Designing a minibinder against a LytTR family transcriptional regulator

The target is a bacterial LytTR family transcriptional regulator, or possibly one domain of it. Its sequence is: MVKVDIKIDKDVLETTIIIVTNEIDDEVLKLQESIINLKPNLLSGFNGNRFEIIKEENIIRLYTSEGRVYIVTKDKEYVTRQTLQELENELNKNYFIRISRFDIINLDKIKSFDLSFVGTISVEMVNGDVLYVSRRKLKEVKSYLGI

The starting binder is a 67-residue miniprotein with three helices: EPSLYEIMDASDRALYAAFIAALSDDAAYRAATERFLRESRNPEVVRRFREQVRNIDEFDRANDEDQ

Backbone model:
């Protein structure tokens, strides 16, 4: 369990994060890396002819179909000019994972995860979308979910 | 209708567990698939397992293709 405390010091020039631990292990190093990789949480896309700003936290999935890349939120789909590879590099890796050539998903928006042997390795998102996980991504996805 | 797992005996289930554990490594996946097909004695289990492998391989192929 990680205890989080906030201390205000008016002489500090920039916000500082300090990890206090009795030993440095792989889990502490992973925590440090996650903090260093924090990024702005905004993207943009087109809904029809409208250019709109999209909060990362509202994104359910990003996918490619017929040469176009789509960003899915609860209420809307957006089209972007960015590739899935560019988006994968920009998105917060704590929350977004590439599960196949076709899909990036938001881990906070998973409803259920099915690794059954009945013909599919699939994830259901909170909006009802059902997506397939490529065989080569399974180990990474399972590790990320702690299963 | 019963699931593939429900029609498997204990031997088939052990082979299947090894297959599931091998999914993420190409060489291990091929080997576990071949072993399952060679060692299972239940024709209906073998038939349904082949269908599952075919579906997995088709998705793998689609993931590897250029657009």
């Amino acid at each position: 369990m990680v205890k989080v405390d906030i201390k205000i010091d008016k002489d500090v020039l920039e916000t500082t994060i300090i990890i206090v631990t009795n030993e440095i292990d792989d889990e502490v190093l992973k925590l440090q890396e996650s903090i260093i990789n924090l990024k702005p949480n905004l993207l943009s896309g087109f809904n029809g002819n409208r250019f709109e700003i999209i909060k990362e936290e509202n994104i359910i999935r990003l996918y490619t179909s017929e040469g176009r890349v789509y960003i899915v939120t609860k209420d809307k789909e957006y089209v972007t000019r960015q590739t899935l590879q560019e988006l994968e590099n920009e998105l917060n890796k704590n929350y977004f994972i590439r599960i196949s050539r076709f899909d990036i998903i938001n881990l906070d928006k998973i409803k259920s995860f099915d690794l059954s042997f009945v013909g599919t390795i699939s994830v259901e998102m909170v909006n009802g979308d059902v997506l397939y996980v490529s065989r080569r991504k399974l180990k990474e996805v399972k590790s990320y979910l702690g299963i | 209708e019963p699931s593939l797992y429900e029609i498997m005996d204990a031997s088939d289930r052990a082979l299947y567990a090894a297959f599931i554990a091998a999914l993420s490594d190409d060489a291990a996946y091929r080997a576990a698939t071949e072993r399952f097909l060679r060692e299972s004695r239940n024709p209906e289990v073998v038939r349904r397992f082949r269908e599952q492998v075919r579906n997995i391989d088709e998705f793998d192929r689609a993931n590897d293709e250029d657009q």

The site on the target spans strand residues Ser100, Ser116, Gly119, Thr120 and Tyr132, loop residues Arg101, Phe102, Phe117, Val118 and Ser134, and helical residues Arg135, Arg136, Leu138, Lys139 and Lys142. All structures and binding effects here come from computation, not experiment. Every mutation is in the binder, and each mutant is compared with the parent, meaning the best design so far.

1. Problem: What does L23K, in helix 1, do to the starting design? Solution: The mutant underperforms in silico and is dropped. In the parent, Leu23 rests against the target's Arg135 and Leu138, and its backbone hydrogen-bonds to Arg135. The lysine version cannot be placed reliably on the target. A positive charge probably suits this spot poorly, since it replaces a hydrophobic side chain beside an arginine.

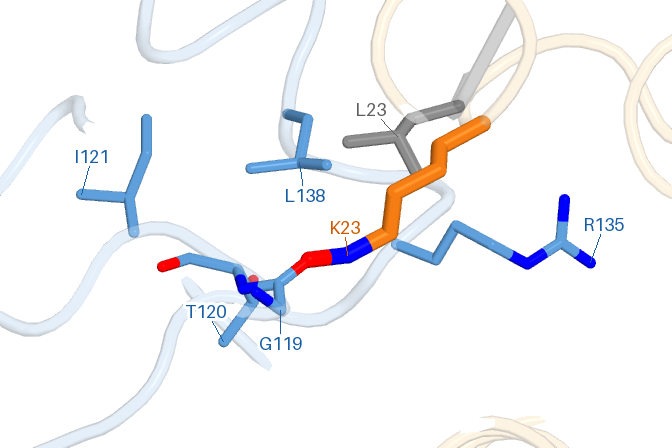
L23K is shown with the old side chain in gray, the new one in orange, and target residues including Arg135 and Leu138 in blue. These views use one predicted model apiece and draw its polar contacts as dashes; some don't hold up in repeat predictions, and the text doesn't count them.

2. Problem: How do I56N and F59I fare together in helix 3? Solution: The pair underperforms in silico, so the parent stays. Ile56 lies against the target's Arg135, while Phe59 covers its Ser100, Phe102, Tyr132 and Ser134. No dependable binding mode emerges for the mutant. Asparagine is more polar than isoleucine, and isoleucine lacks phenylalanine's broad ring, so either change could cost nonpolar contact.

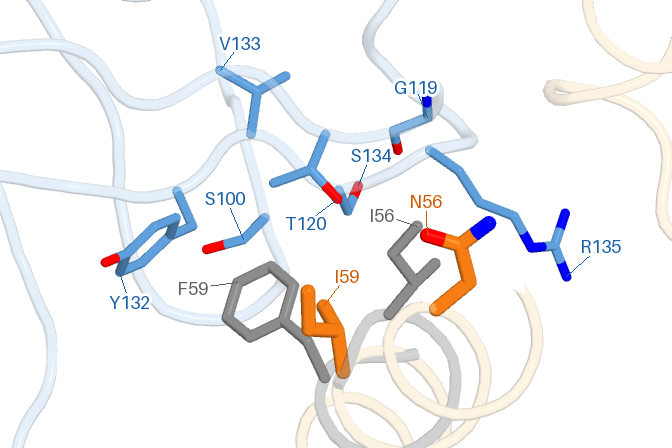
I56N and F59I are shown near the target's Ser100, Tyr132, Ser134 and Arg135.

3. Problem: What follows from the loop mutations L4M and S24P? Solution: This mutant outperforms the parent in silico and replaces it. Position 4 has no lasting contact with the target before or after. Ser24 only grazes the target's Arg135 and Lys139, whereas Pro24 settles against Lys139. Proline may also stiffen the loop after helix 1, though neither mutation is tested alone.

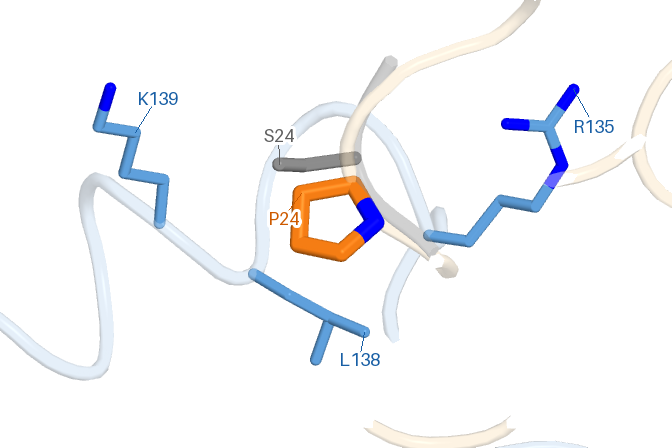
S24P is shown beside the target's Arg135, Leu138 and Lys139.

4. Problem: What is the effect of D26L in helix 2? Solution: It underperforms by a wide margin in silico and is discarded. Asp26 forms salt bridges with the target's Arg135 and Arg136. Leucine is similar in size but cannot pair with their charges, and the modelled complex becomes uncertain. As the only mutation here, it suggests that the carboxylate is an important anchor.

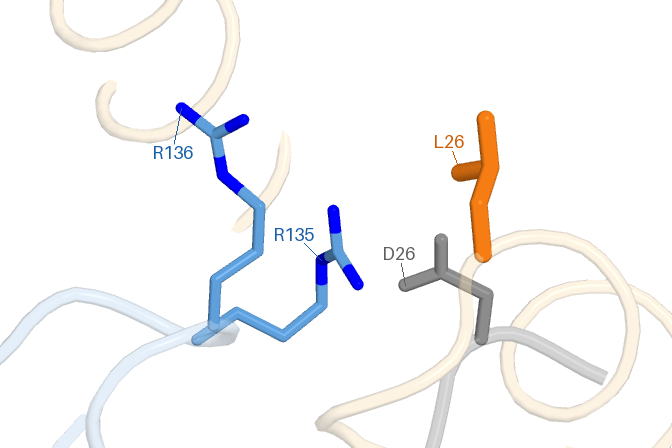
D26L is shown next to the target's Arg135 and Arg136.

5. Problem: How does helix 3 take F59L with A62D? Solution: In silico the mutant underperforms, leaving the parent in place. Phe59 spans the target patch around Phe102 and Tyr132, and Ala62 touches Phe102 while its backbone hydrogen-bonds to the target's Arg101. The mutant's position on the target is unresolved. A second aliphatic replacement hints that position 59 wants a ring, but a carboxylate beside Phe102 could also be responsible.

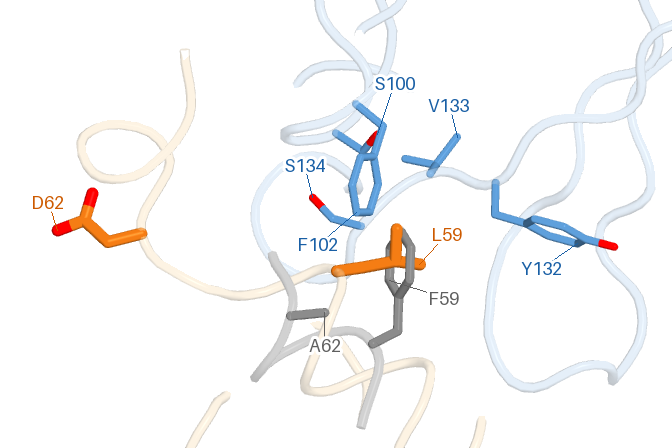
F59L and A62D are shown near the target's Ser100, Phe102, Tyr132 and Ser134.

6. Problem: What happens with D26I in helix 2 and D64S in helix 3? Solution: The combination underperforms heavily in silico and is not kept. Asp26 pairs with the target's Arg135 and Arg136, and Asp64 also pairs with Arg136. With both acids gone, no trustworthy pose is predicted. Replacing Asp26 alone is already very costly, so this says little about Asp64.

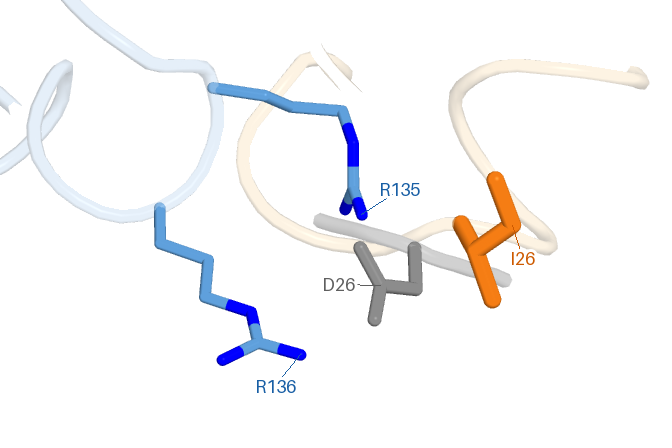
D26I is shown with the target's Arg135 and Arg136.

7. Problem: Where do Y29K in helix 2 and D66Y at the end of helix 3 leave the design? Solution: The mutant greatly underperforms in silico, and the parent stands. Tyr29 leans on the target's Arg135, and Asp66 makes a salt bridge with its Arg101. The new contacts are unknown because the predicted arrangement is unreliable. An aromatic ring can lie favorably against arginine, whereas lysine may be repelled, though the role of Tyr66 cannot be separated out.

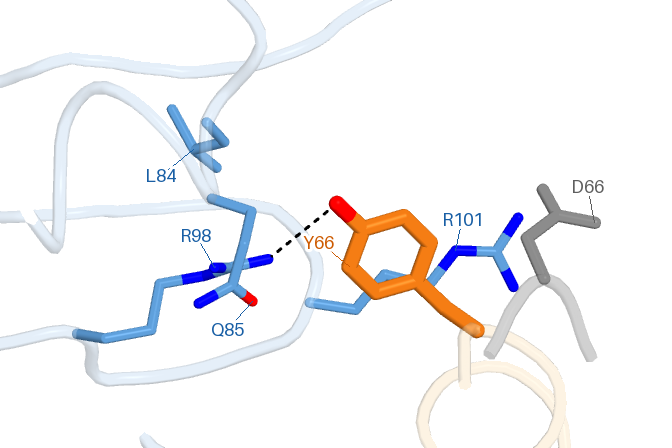
D66Y is shown near the target's Leu84, Gln85, Arg98 and Arg101.

8. Problem: How does the loop mutation P24M do alongside D66E in helix 3? Solution: Together they underperform in silico, and neither is retained. The parent has Pro24 against the target's Lys139 and Asp66 paired with its Arg101, while the mutant has no well-defined placement. Since glutamate preserves the charge, losing proline's rigidity is a plausible cause, but the longer acid might also fit differently.

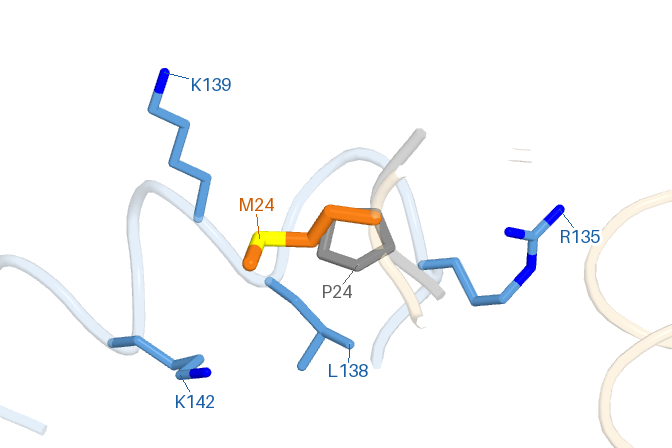
P24M is shown beside the target's Arg135, Leu138, Lys139 and Lys142.

9. Problem: What does N63E change in helix 3? Solution: It outperforms in silico and becomes the parent. Asn63 touches the target's Ser100 and Arg101 and hydrogen-bonds to the Arg101 backbone. Glu63 keeps that bond, bonds to Arg101 through its own backbone, and reaches the target's Phe102 and Ser134, the latter with a hydrogen bond. In the binder, Ala62 loses its backbone bond to Arg101, but Asp60 now touches Arg136 and Asp66 touches Phe102. Extra reach and negative charge probably both suit this basic surface.

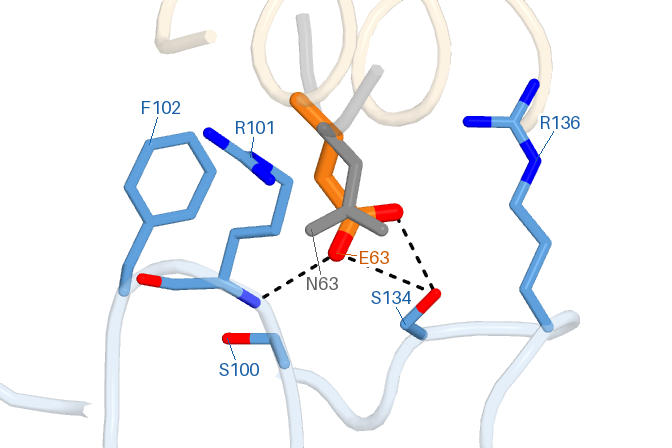
N63E is shown among the target's Ser100, Arg101, Phe102, Ser134 and Arg136.

10. Problem: What comes of E63R and D66Q, both in helix 3? Solution: The mutant underperforms severely in silico and is set aside. Glu63 hydrogen-bonds to the target's Arg101 and Ser134, and Asp66 pairs with Arg101 and touches Phe102. The mutant cannot be positioned with any certainty. Removing both acids and adding a positive charge near the target's Arg101 and Arg136 probably creates repulsion.

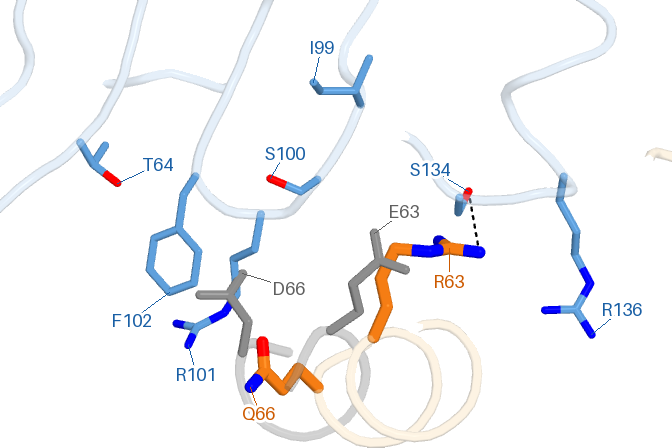
E63R and D66Q are shown near the target's Arg101, Phe102, Ser134 and Arg136.

11. Problem: How do Q52H and I56H in helix 3 compare with the parent? Solution: They underperform in silico, so the parent is unchanged. Gln52 lies against the target's Gly119, and Ile56 only brushes its Thr120 and Arg135. His52 touches Val118 and hydrogen-bonds to its backbone, His56 bonds to the Gly119 backbone, and the binder's Glu63 gains a salt bridge with Arg136. These contacts do not explain the decline, a reminder that added hydrogen bonds need not improve a design.

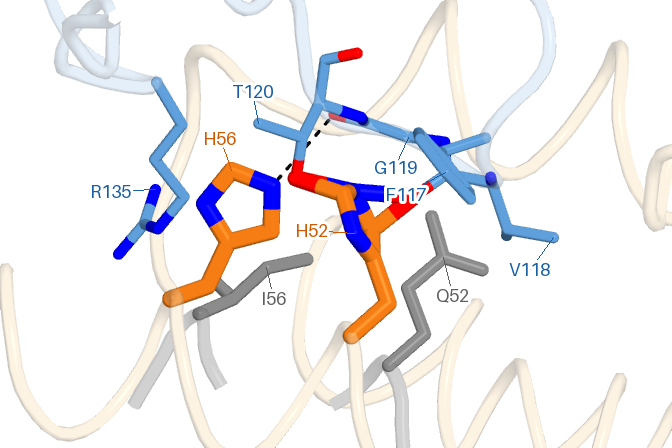
Q52H and I56H are shown beside the target's Val118, Gly119, Thr120 and Arg135.

12. Problem: What results from P24E in the loop and D64E in helix 3? Solution: This pair underperforms in silico and is left behind. Pro24 makes only glancing contact in the current parent, whereas Glu24 touches the target's Lys139 and hydrogen-bonds to its backbone. However, Glu64 does not keep Asp64's salt bridge with Arg136. The binder's Tyr16 also loses hold of Phe117, and its Asp60 no longer touches Arg136. These scattered losses may outweigh the local gain.

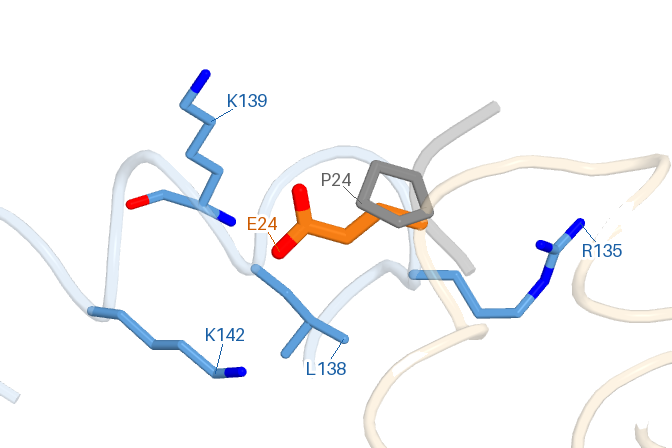
P24E is shown with the target's Arg135, Leu138, Lys139 and Lys142.

13. Problem: How does A62R behave in helix 3? Solution: It matches the parent in silico and is not adopted. Both alanine and arginine touch the target's Phe102, and the binder's Glu63 picks up a salt bridge with Arg136. Position 62 seems to have room for a long, positive side chain, perhaps because the charged tip can point toward solvent.

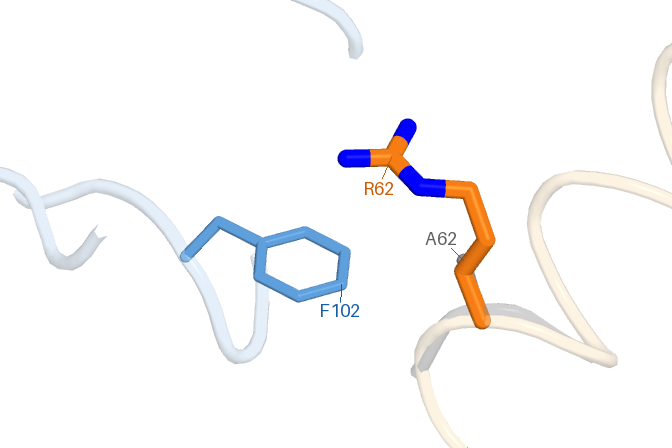
A62R is shown next to the target's Phe102.

14. Problem: What do Y16I in helix 1 and Q52E in helix 3 do together? Solution: The mutant outperforms by a wide margin in silico, and both mutations carry forward. Ile16 gives up Tyr16's hydrogen bond to the target's Phe117 backbone but still touches that residue. Where Gln52 meets Gly119, Glu52 meets Phe117 and Val118. The binder's Met4 and Met8 also close on Phe117, and its Phe19 on Val118. The smaller isoleucine may let this hydrophobic target loop nestle deeper, although neither mutation can be credited alone.

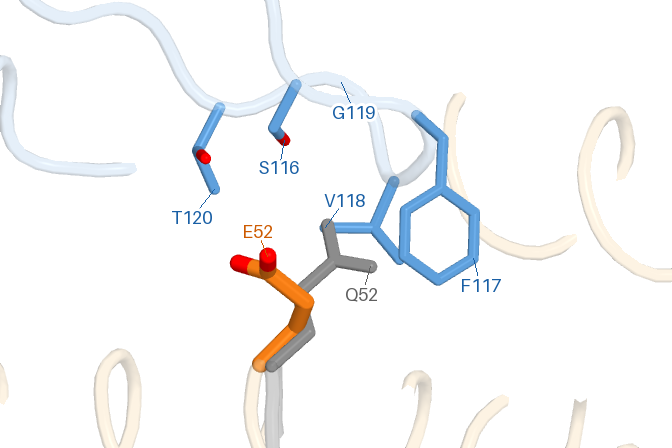
Q52E is shown beside the target's Phe117, Val118 and Gly119.

15. Problem: How does the parent respond to D26W in helix 2 and E63W in helix 3? Solution: In silico this mutant underperforms drastically, and it is rejected. Trp26 merely skims the target's Arg135, without Asp26's salt bridges. Trp63 lies against the target's Ser100, Arg101, Ser134 and Arg136 but lacks Glu63's hydrogen bonds and its salt bridge with Arg136. The binder's Pro24 gains a backbone bond to Arg135, while its Asp66 and Gln67 lose contacts around Arg101 and Phe102. Bulk appears to be a poor substitute for charge pairing here.

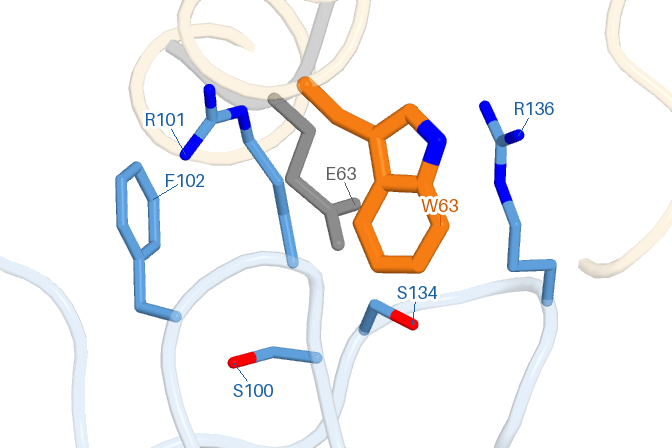
E63W is shown among the target's Ser100, Arg101, Phe102, Ser134 and Arg136.

16. Problem: What is the outcome of Y5A in the N-terminal loop with D66P in helix 3? Solution: The mutant performs about level with the parent in silico, and the parent is kept. Ala5 lacks Tyr5's contact with the target's Phe117. Pro66 only grazes Arg101, giving up Asp66's salt bridge, backbone hydrogen bond and Phe102 contact. The backbone of the binder's Glu65 now bonds to Arg101, which may compensate. Neither Tyr5 nor Asp66 looks essential in this parent.

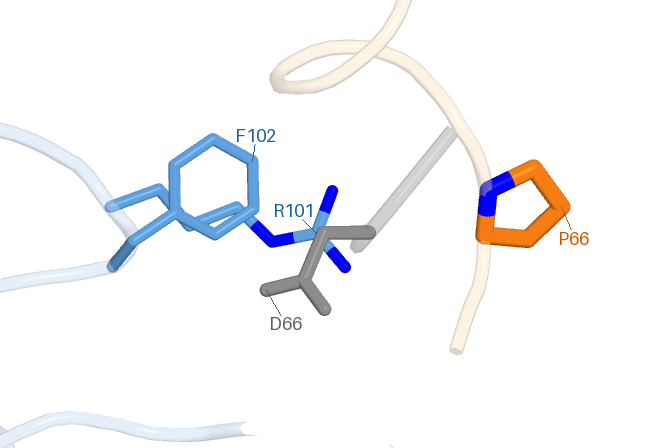
D66P is shown near the target's Arg101 and Phe102.

17. Problem: How do Y5W in the N-terminal loop and E63D in helix 3 perform? Solution: The pair underperforms in silico and is not taken up. Trp5 touches the target's Phe117, as Tyr5 does. Asp63 keeps hydrogen bonds to Ser134 and the Arg101 backbone, but loses the Arg136 salt bridge, its own backbone bond, and close contact with Arg101 and Phe102. The binder's Asp66 and Gln67 lose contacts too. Aspartate is probably too short, though Trp5 may contribute.

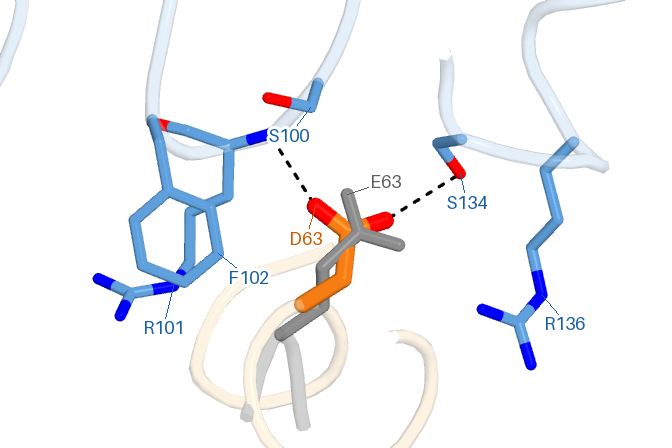
E63D is shown with the target's Ser100, Arg101, Phe102, Ser134 and Arg136.

The best design overall is mutant 14, carrying L4M, Y16I, S24P, Q52E and N63E. It far outperforms the starting design in silico, and its interface is predicted with confidence. Its sequence is: EPSMYEIMDASDRALIAAFIAALPDDAAYRAATERFLRESRNPEVVRRFREEVRNIDEFDRAEDEDQ

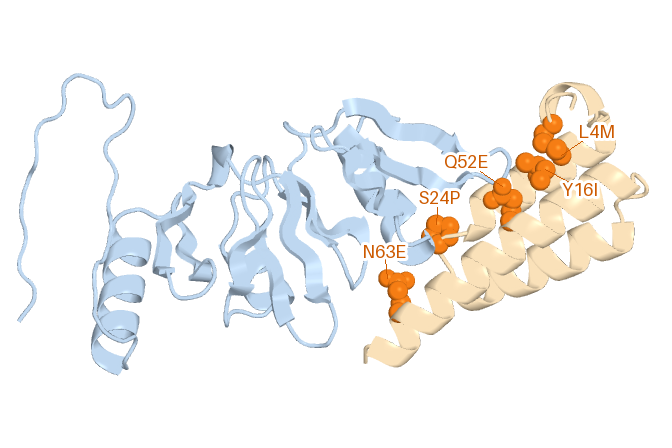
The whole final complex is shown with the target in pale blue, the binder in pale orange, and side chains that differ from the start as orange spheres.

The predictions favor a binder that meets the target's arginines with well-placed acids. Asp26 pairs with Arg135 and Arg136, supported by the binder's Asp60 and Asp64. Position 63 does best as glutamate, long enough to link the target's Arg101, Ser134 and Arg136.

They also favor nonpolar cover. The binder's Leu23, Tyr29 and Ile56 flank Arg135, Pro24 meets Lys139, and Phe59 spans the patch around Phe102 and Tyr132. The target's Phe117 and Val118 are enclosed by the binder's Met4, Met8, Ile16, Phe19 and Ile20, together with Glu52. Binder positions 5, 62 and 66 appear more forgiving.

The clearest things to avoid are a hydrophobic residue at binder position 26 and lysine at 23. On the weaker evidence of paired mutations, the predictions also disfavor positive charge at 29 or 63, aspartate or tryptophan at 63, polar residues at 56, and replacing Pro24 or the ring of Phe59.